The starting design is a 63-residue minibinder modelled against alanine racemase from Microbacteriaceae.

Target sequence: MNRAVCSMSAAPEPSGVRRVARLSARALDEALSALITENGDAAEVDLRADAYGHGANEVERRARALGVSRFIRDADASPDVDRTSAIFGFSPGQPPLLSLTGEVVAVKRVAAGTAVSYGYTYRTTGASTLALVGLGYADGVPRSASSTATVRVGDQRGLIAGRIAMDQLVVDLGDAEATVGDDAVLWDDAESFAGWCAATGRAPAELTTRLGPRIRRVWSDA

Starting binder: STTITVTITFRRGNYVRVIVTIIDEDGNELSFRADGYEDDDGYATVTVKDFDQVRYTVRFRVR

Predicted structure:
Amino acid sequence: MNRAVCSMSAAPEPSGVRRVARLSARALDEALSALITENGDAAEVDLRADAYGHGANEVERRARALGVSRFIRDADASPDVDRTSAIFGFSPGQPPLLSLTGEVVAVKRVAAGTAVSYGYTYRTTGASTLALVGLGYADGVPRSASSTATVRVGDQRGLIAGRIAMDQLVVDLGDAEATVGDDAVLWDDAESFAGWCAATGRAPAELTTRLGPRIRRVWSDA
Amino acid sequence: STTITVTITFRRGNYVRVIVTIIDEDGNELSFRADGYEDDDGYATVTVKDFDQVRYTVRFRVR
């Protein structure tokens, strides 16, 4: 029995905190077309681990529509090669196929030297706006991102302040303002994705593969 | 004294989404998002976790 963390156990759980992995359909189609051009009938798409967190069913559907007929699946006993880099944007300098956005669920303004977040392992250096973001290690955000990775709210990219909790993380936005309901972008381009890899010590595939089911995958034409 | 303000930002049926704003005696402000369901008495109850993982429960009149 799955017990909800909220006190509303008798009612259906509504659409909750926004957790979105946005995927570019155009970027995938372009990468798949290049794969087919380079490999012909040998073109092969790796669907293991839910297509490295991208959603295996939809990745397969799109690949088949372009003529790919060869796939690696979880049931395969001897995975041969890593085919992920170009299709999912894992190569150095490429934008990731999957961008990751959470929601600002709380905001407060704090004085300089304020101890923040779970475990009080971070102190602000100046007066700061703190944003609480509804993504945590239960969603696959690595705990090694604590106080090392950054998140963008509006035009400000701020440091994750302190230890990442199960459902939430804190961002120190300095002098910037934030509003409850704002988007909190973990990564959405080559630079921010590479920054997350560097800050966490994780390979690109490792970051996306561990993204949990509370994160909604949304395919867009952009 | 501490002020608690509840602003309803979205409603559908008995579901409500709110912003809860807490202003302490020194004027420090905390705002957070919550949601819940209106009961038969016209009230809703929401629970949130703050920056320190402390839970708050707020009951408020919807109508």

The binder's third strand lies along a target strand, with backbone hydrogen bonds from binder S31 and R33 to target V107 and V105. The R33 side chain forms a salt bridge with target E103, and binder F51 reaches from a loop onto a largely hydrophobic patch.

All structures and binding effects here come from computation and would have to be checked by experiment. Each variant makes replacements in the template, the best binder so far, and is compared with it.

## Variant 1

Problem: Binder L30 rests against target K108, S31 pairs with the backbone of target V107, and F51 covers target A106, V107, K108, L130, A131, L132 and V170. What does L30F+S31E+F51I do?

Solution: Computed binding drops sharply, and the template stays. The variant cannot be placed reliably on the target. Losing the ring at 51 may matter, but the replacements are not separated here.

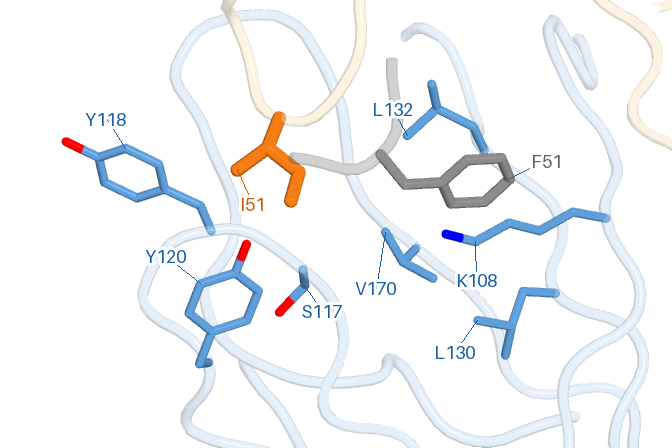
F51I, overlaid on the template's pose near target K108, L130, L132 and V170, with the old side chain gray, the new one orange and target residues blue. Dashes in these pictures mark polar contacts in a single prediction; the text counts only contacts that most of the models share.

## Variant 2

Problem: Binder T2 sits in a loop and has no lasting contact with the target. Does adding a negative charge with T2D matter?

Solution: Predicted binding is essentially unchanged, so T2 is kept. The aspartate only grazes target N2, probably too lightly to contribute.

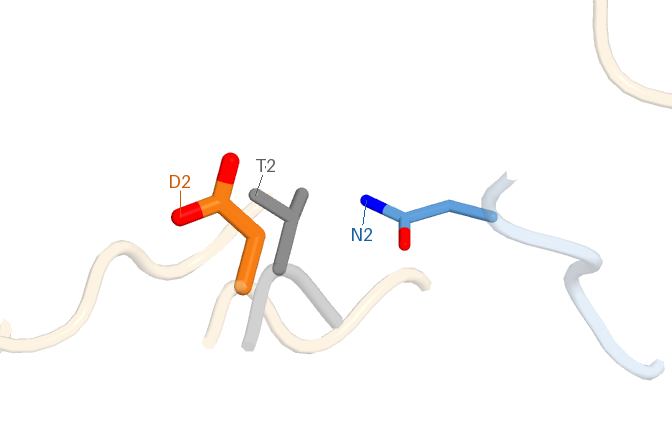
T2D beside target N2.

## Variant 3

Problem: F51A cuts the binder's ring over target A106, L130, L132 and V170 back to a methyl group. How does binding respond?

Solution: The predicted loss is large, and the replacement is dropped. No dependable pose emerges. Alanine is probably too small to cover this patch and shield its nonpolar surface from water.

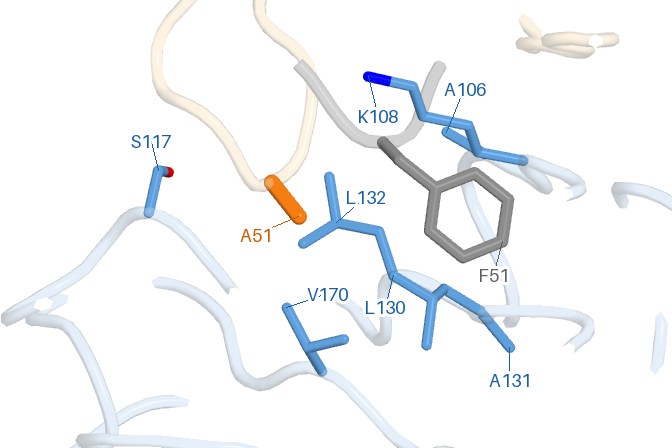
F51A with target A106, K108, L130, A131, L132 and V170.

## Variant 4

Problem: Binder Y15, on the second strand, brushes target S15. What happens when Y15F removes its hydroxyl?

Solution: Computed binding holds about level, and the template is unchanged. F15 has no persistent partner, while binder F10 now meets target P12. The hydroxyl seems to add little.

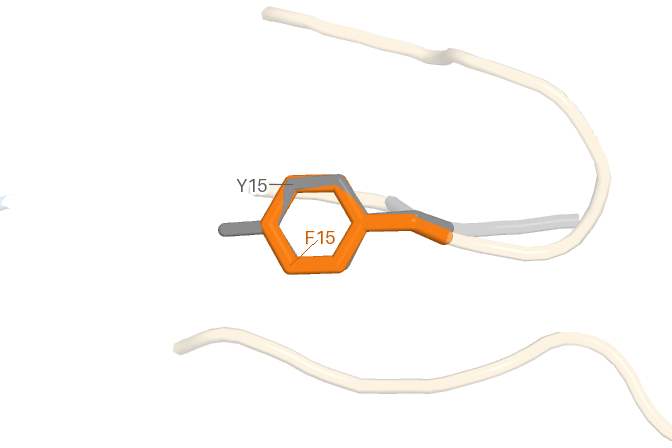
Y15F, with the template overlaid on the variant's pose and no target residue near enough to show.

## Variant 5

Problem: Binder S31 hydrogen-bonds to target V107, backbone to backbone. What follows when S31F puts a large nonpolar side chain there?

Solution: The replacement is predicted to strengthen binding, and this variant becomes the template. The backbone bond persists and the binder shifts, but F31 gains no contact that explains the result. Phenylalanine favors strand geometry more than serine does, so it may steady the paired strand.

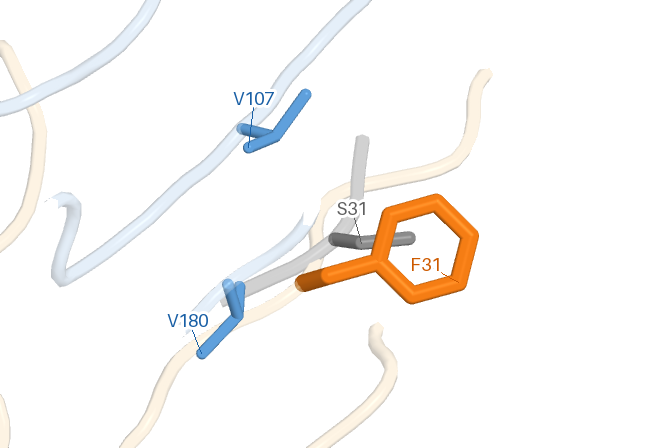
S31F near target V107 and V180.

## Variant 6

Problem: With F31 in place, binder T2 still has no regular partner on the target. How does T2D fare in this setting?

Solution: Computed binding goes down, so the template keeps T2. D2 finds no partner either, but the binder moves. Its F10 gains packing with target P12, while its K49 loses packing with target Q168 and its Q53 leaves target Y118 and A165. These losses may contribute, though their link to position 2 is unclear.

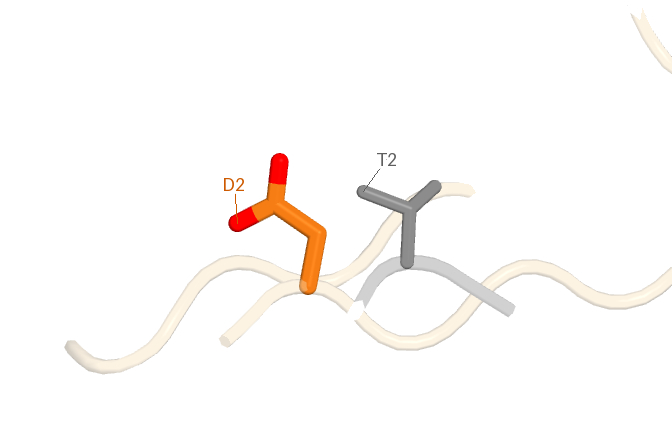
T2D, with no target residue close enough to draw.

## Variant 7

Problem: Binder F60 lies on the fifth strand and makes no sustained target contact. What is the effect of F60I?

Solution: It brings a predicted gain and is carried forward. I60 does not engage the target either, but binder F31 now packs against target V107. A beta-branched residue suits a strand and might adjust the binder's own packing, so the benefit is probably indirect.

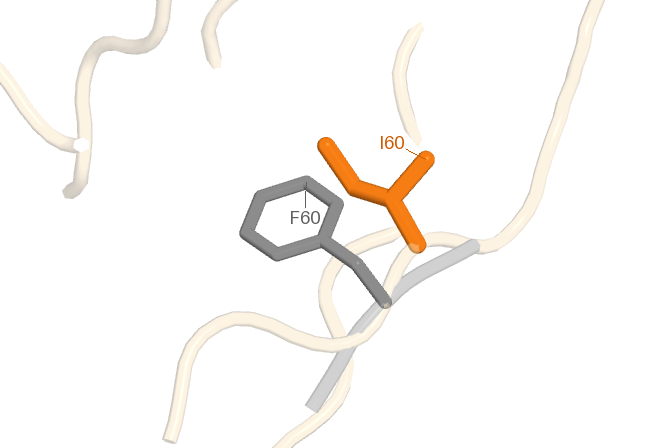
F60I, with the earlier binder overlaid on the new pose and no target residue in drawing range.

## Variant 8

Problem: The template now carries F31 and I60, and its T2 remains without a stable target contact. What does T2D do here?

Solution: It is predicted to weaken binding greatly and is not kept. D2 likewise makes no stable contact, so the interface leaves this result unexplained.

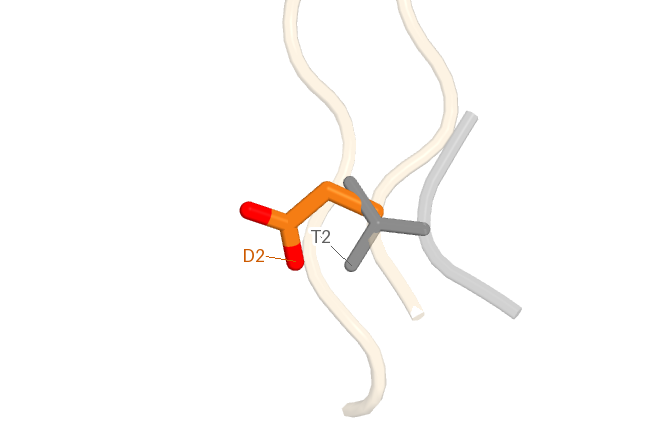
T2D, without any target residue near enough to display.

## Variant 9

Problem: Binder R33 pairs with target E103, hydrogen-bonds to the backbones of G16 and V105, and lies against V17, V105 and V180. Binder F10 has no consistent contact, and binder D52 skims target S117. What comes of F10Y+R33L+D52E?

Solution: A large predicted loss leaves the template as it is. The variant has no trustworthy pose. Leucine cannot supply arginine's salt bridge or side-chain hydrogen bonds, a plausible cause, although the other replacements may share the blame.

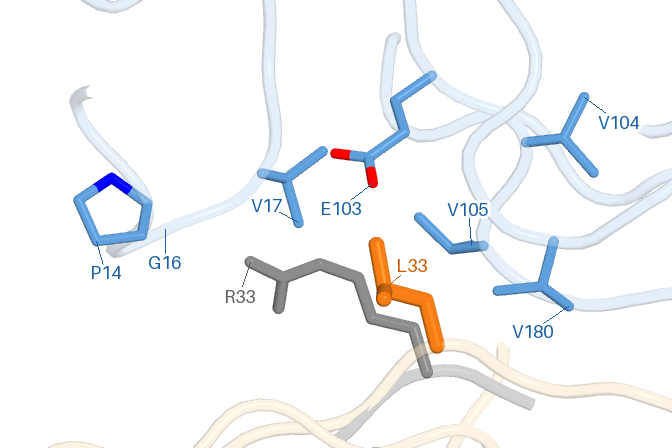
R33L, overlaid on the template's pose among target G16, V17, E103, V105 and V180.

## Variant 10

Problem: Binder Y15 leans on target S15, F31 on target V107, and R33 reaches target E103. How does Y15L+F31E+R33N compare?

Solution: This variant is predicted to bind far more weakly and is set aside. Its placement is uncertain. Glutamate would put a charge beside nonpolar V107, and asparagine is neutral and probably too short to reach E103, but no replacement is isolated.

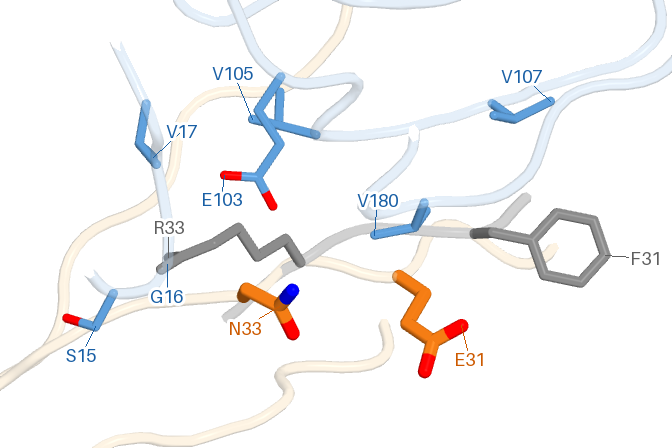
R33N and F31E with target G16, V17, E103, V105 and V107.

## Variant 11

Problem: Binder K49, on the fourth strand, forms a salt bridge with target D167 and contacts Q168. Binder F31 and R33 line target V107 and V105. What does F31S+R33Y+K49D bring?

Solution: Computed binding falls steeply, and none of these is retained. The modelling settles on no clear arrangement. Aspartate could repel target D167, tyrosine lacks the charge to pair with target E103, and serine gives up the ring against target V107. Any of these could contribute.

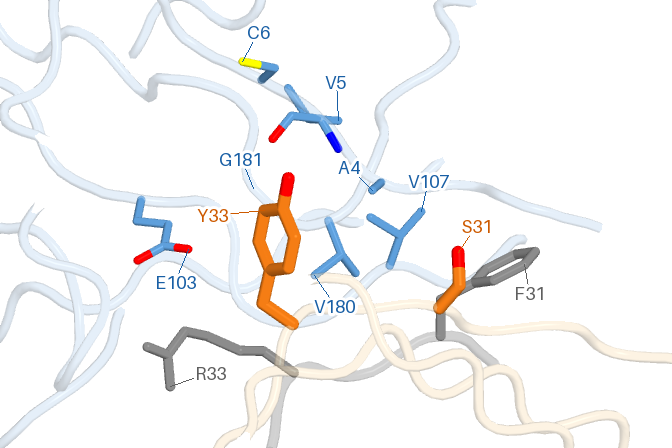
R33Y and F31S, overlaid on the template's pose near target E103, V107 and V180.

## Variant 12

Problem: Binder D52, next to F51 in the loop, makes only glancing contact with target S117. What happens with the larger, uncharged side chain of D52Y?

Solution: The result is a large predicted loss, so D52 stays. Y52 hydrogen-bonds to the backbone of target A115 and lies against V116, S117 and Y120, while binder F31 loses its packing on target V107. The new contacts may come at the expense of the fit along the paired strand.

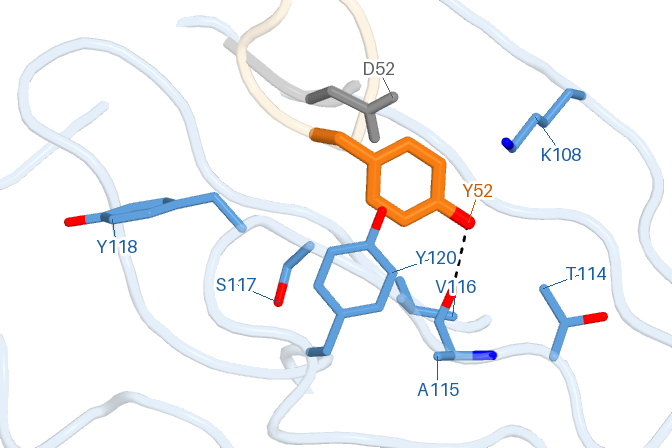
D52Y with target A115, V116, S117 and Y120.

## Variant 13

Problem: Binder I19, on the second strand, touches target V180, and F32, on the third, touches target A106. Binder T2 has no steady partner. How does T2D+I19V+F32V fare?

Solution: Computed binding goes up, and all three replacements enter the template. V19 still meets target V180, V32 lightly touches target V105, A106 and V180, and D2 stays unengaged. Binder D50 gains a salt bridge with target K108. Meanwhile binder K49 loses its bonds to target D167 and Q168, and F51 lets go of target V107.

The smaller valines may let the sheet settle more comfortably. Credit belongs to the combination, though T2D alone never gives a predicted gain.

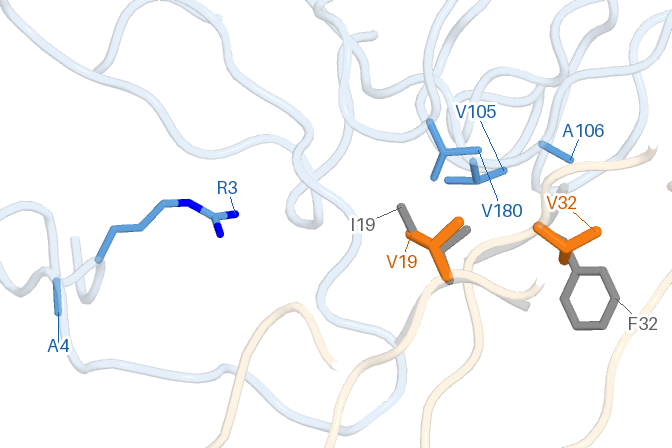
F32V and I19V near target V105, A106 and V180.

## Variant 14

Problem: Binder F51 now covers target A106, K108, L130, A131, L132 and V170. What does F51I, which keeps the position hydrophobic, do by itself?

Solution: Binding is predicted to be much weaker, and F51 remains. The binder shifts, with I51 touching target A106, V107, K108, L130 and L132 but missing A131 and V170. Together with F51A, this suggests that the patch needs the ring's reach and breadth as well as its nonpolar character.

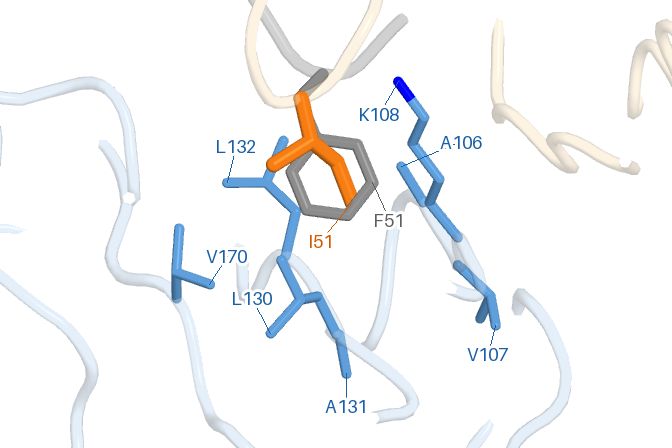
F51I among target A106, K108, L130, A131, L132 and V170.

## Variant 15

Problem: Binder L30, on the third strand, lies against target K108. What is the effect of an aromatic side chain there, with L30Y?

Solution: Computed binding declines greatly, and the template keeps leucine. Y30 still rests on K108, so the contacts do not explain the result. Its extra bulk may fit poorly beside the lysine.

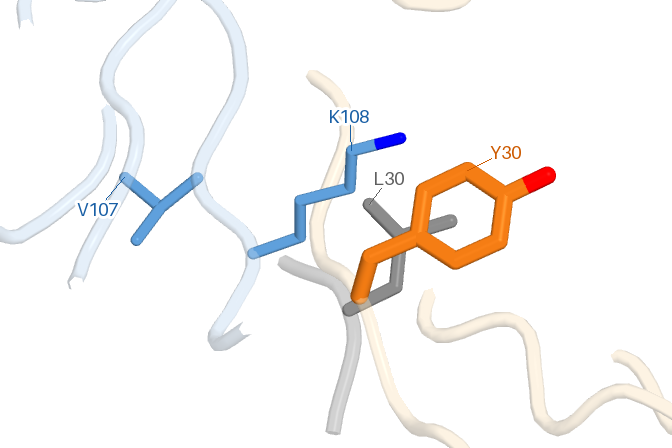
L30Y beside target V107 and K108.

## Variant 16

Problem: Binder F31 both packs against target V107 and bonds to its backbone. How does the beta-branched replacement F31I compare?

Solution: It is predicted to weaken binding and is not adopted. The backbone bond survives, but the binder shifts and I31 packs against target V180 instead of V107. Isoleucine also favors strands, so strand preference alone seems unable to explain phenylalanine's advantage. The ring's shape probably matters too.

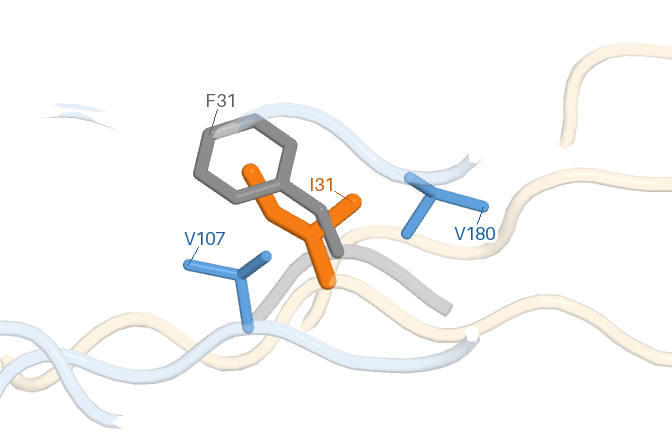
F31I near target V107 and V180.

## The resulting design

The best design is variant 13, which differs from the start by T2D+I19V+S31F+F32V+F60I. It is predicted to bind far more tightly than the start, and its interface is modelled with confidence.

Final binder: SDTITVTITFRRGNYVRVVVTIIDEDGNELFVRADGYEDDDGYATVTVKDFDQVRYTVRIRVR

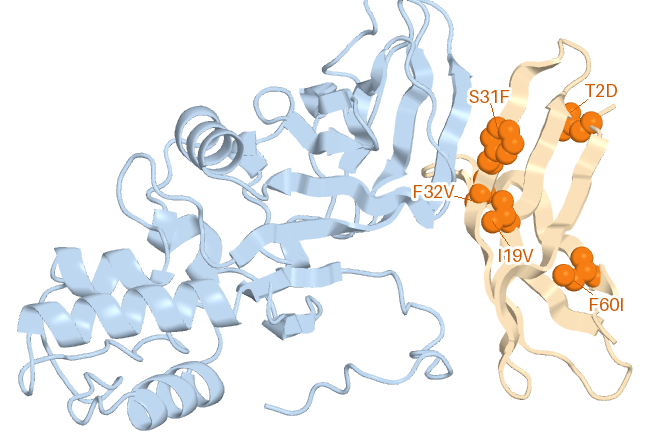
The whole final complex, with the target pale blue, the binder pale orange and side chains that differ from the start as orange spheres.

The predictions favor a binder strand whose positions 31 and 33 pair with the backbone of target V107 and V105. Phenylalanine does best of the residues tried at 31. Arginine at 33 offers a charge for target E103 and a long stem for V17 and V105, though it is only ever replaced alongside other residues. The clearest preference is for phenylalanine at binder position 51, spread over the hydrophobic patch around target L130, L132 and V170.

Around this core, the favored binder meets target K108 with leucine at 30 and an acidic residue at 50. It carries compact valines at 19 and 32, supported only in combination, and isoleucine at 60, away from the interface. The predictions argue against shrinking position 51, placing tyrosine at 30 or 52, and combinations that remove R33. They also caution against adding peripheral contacts that disturb the packing of the paired strand.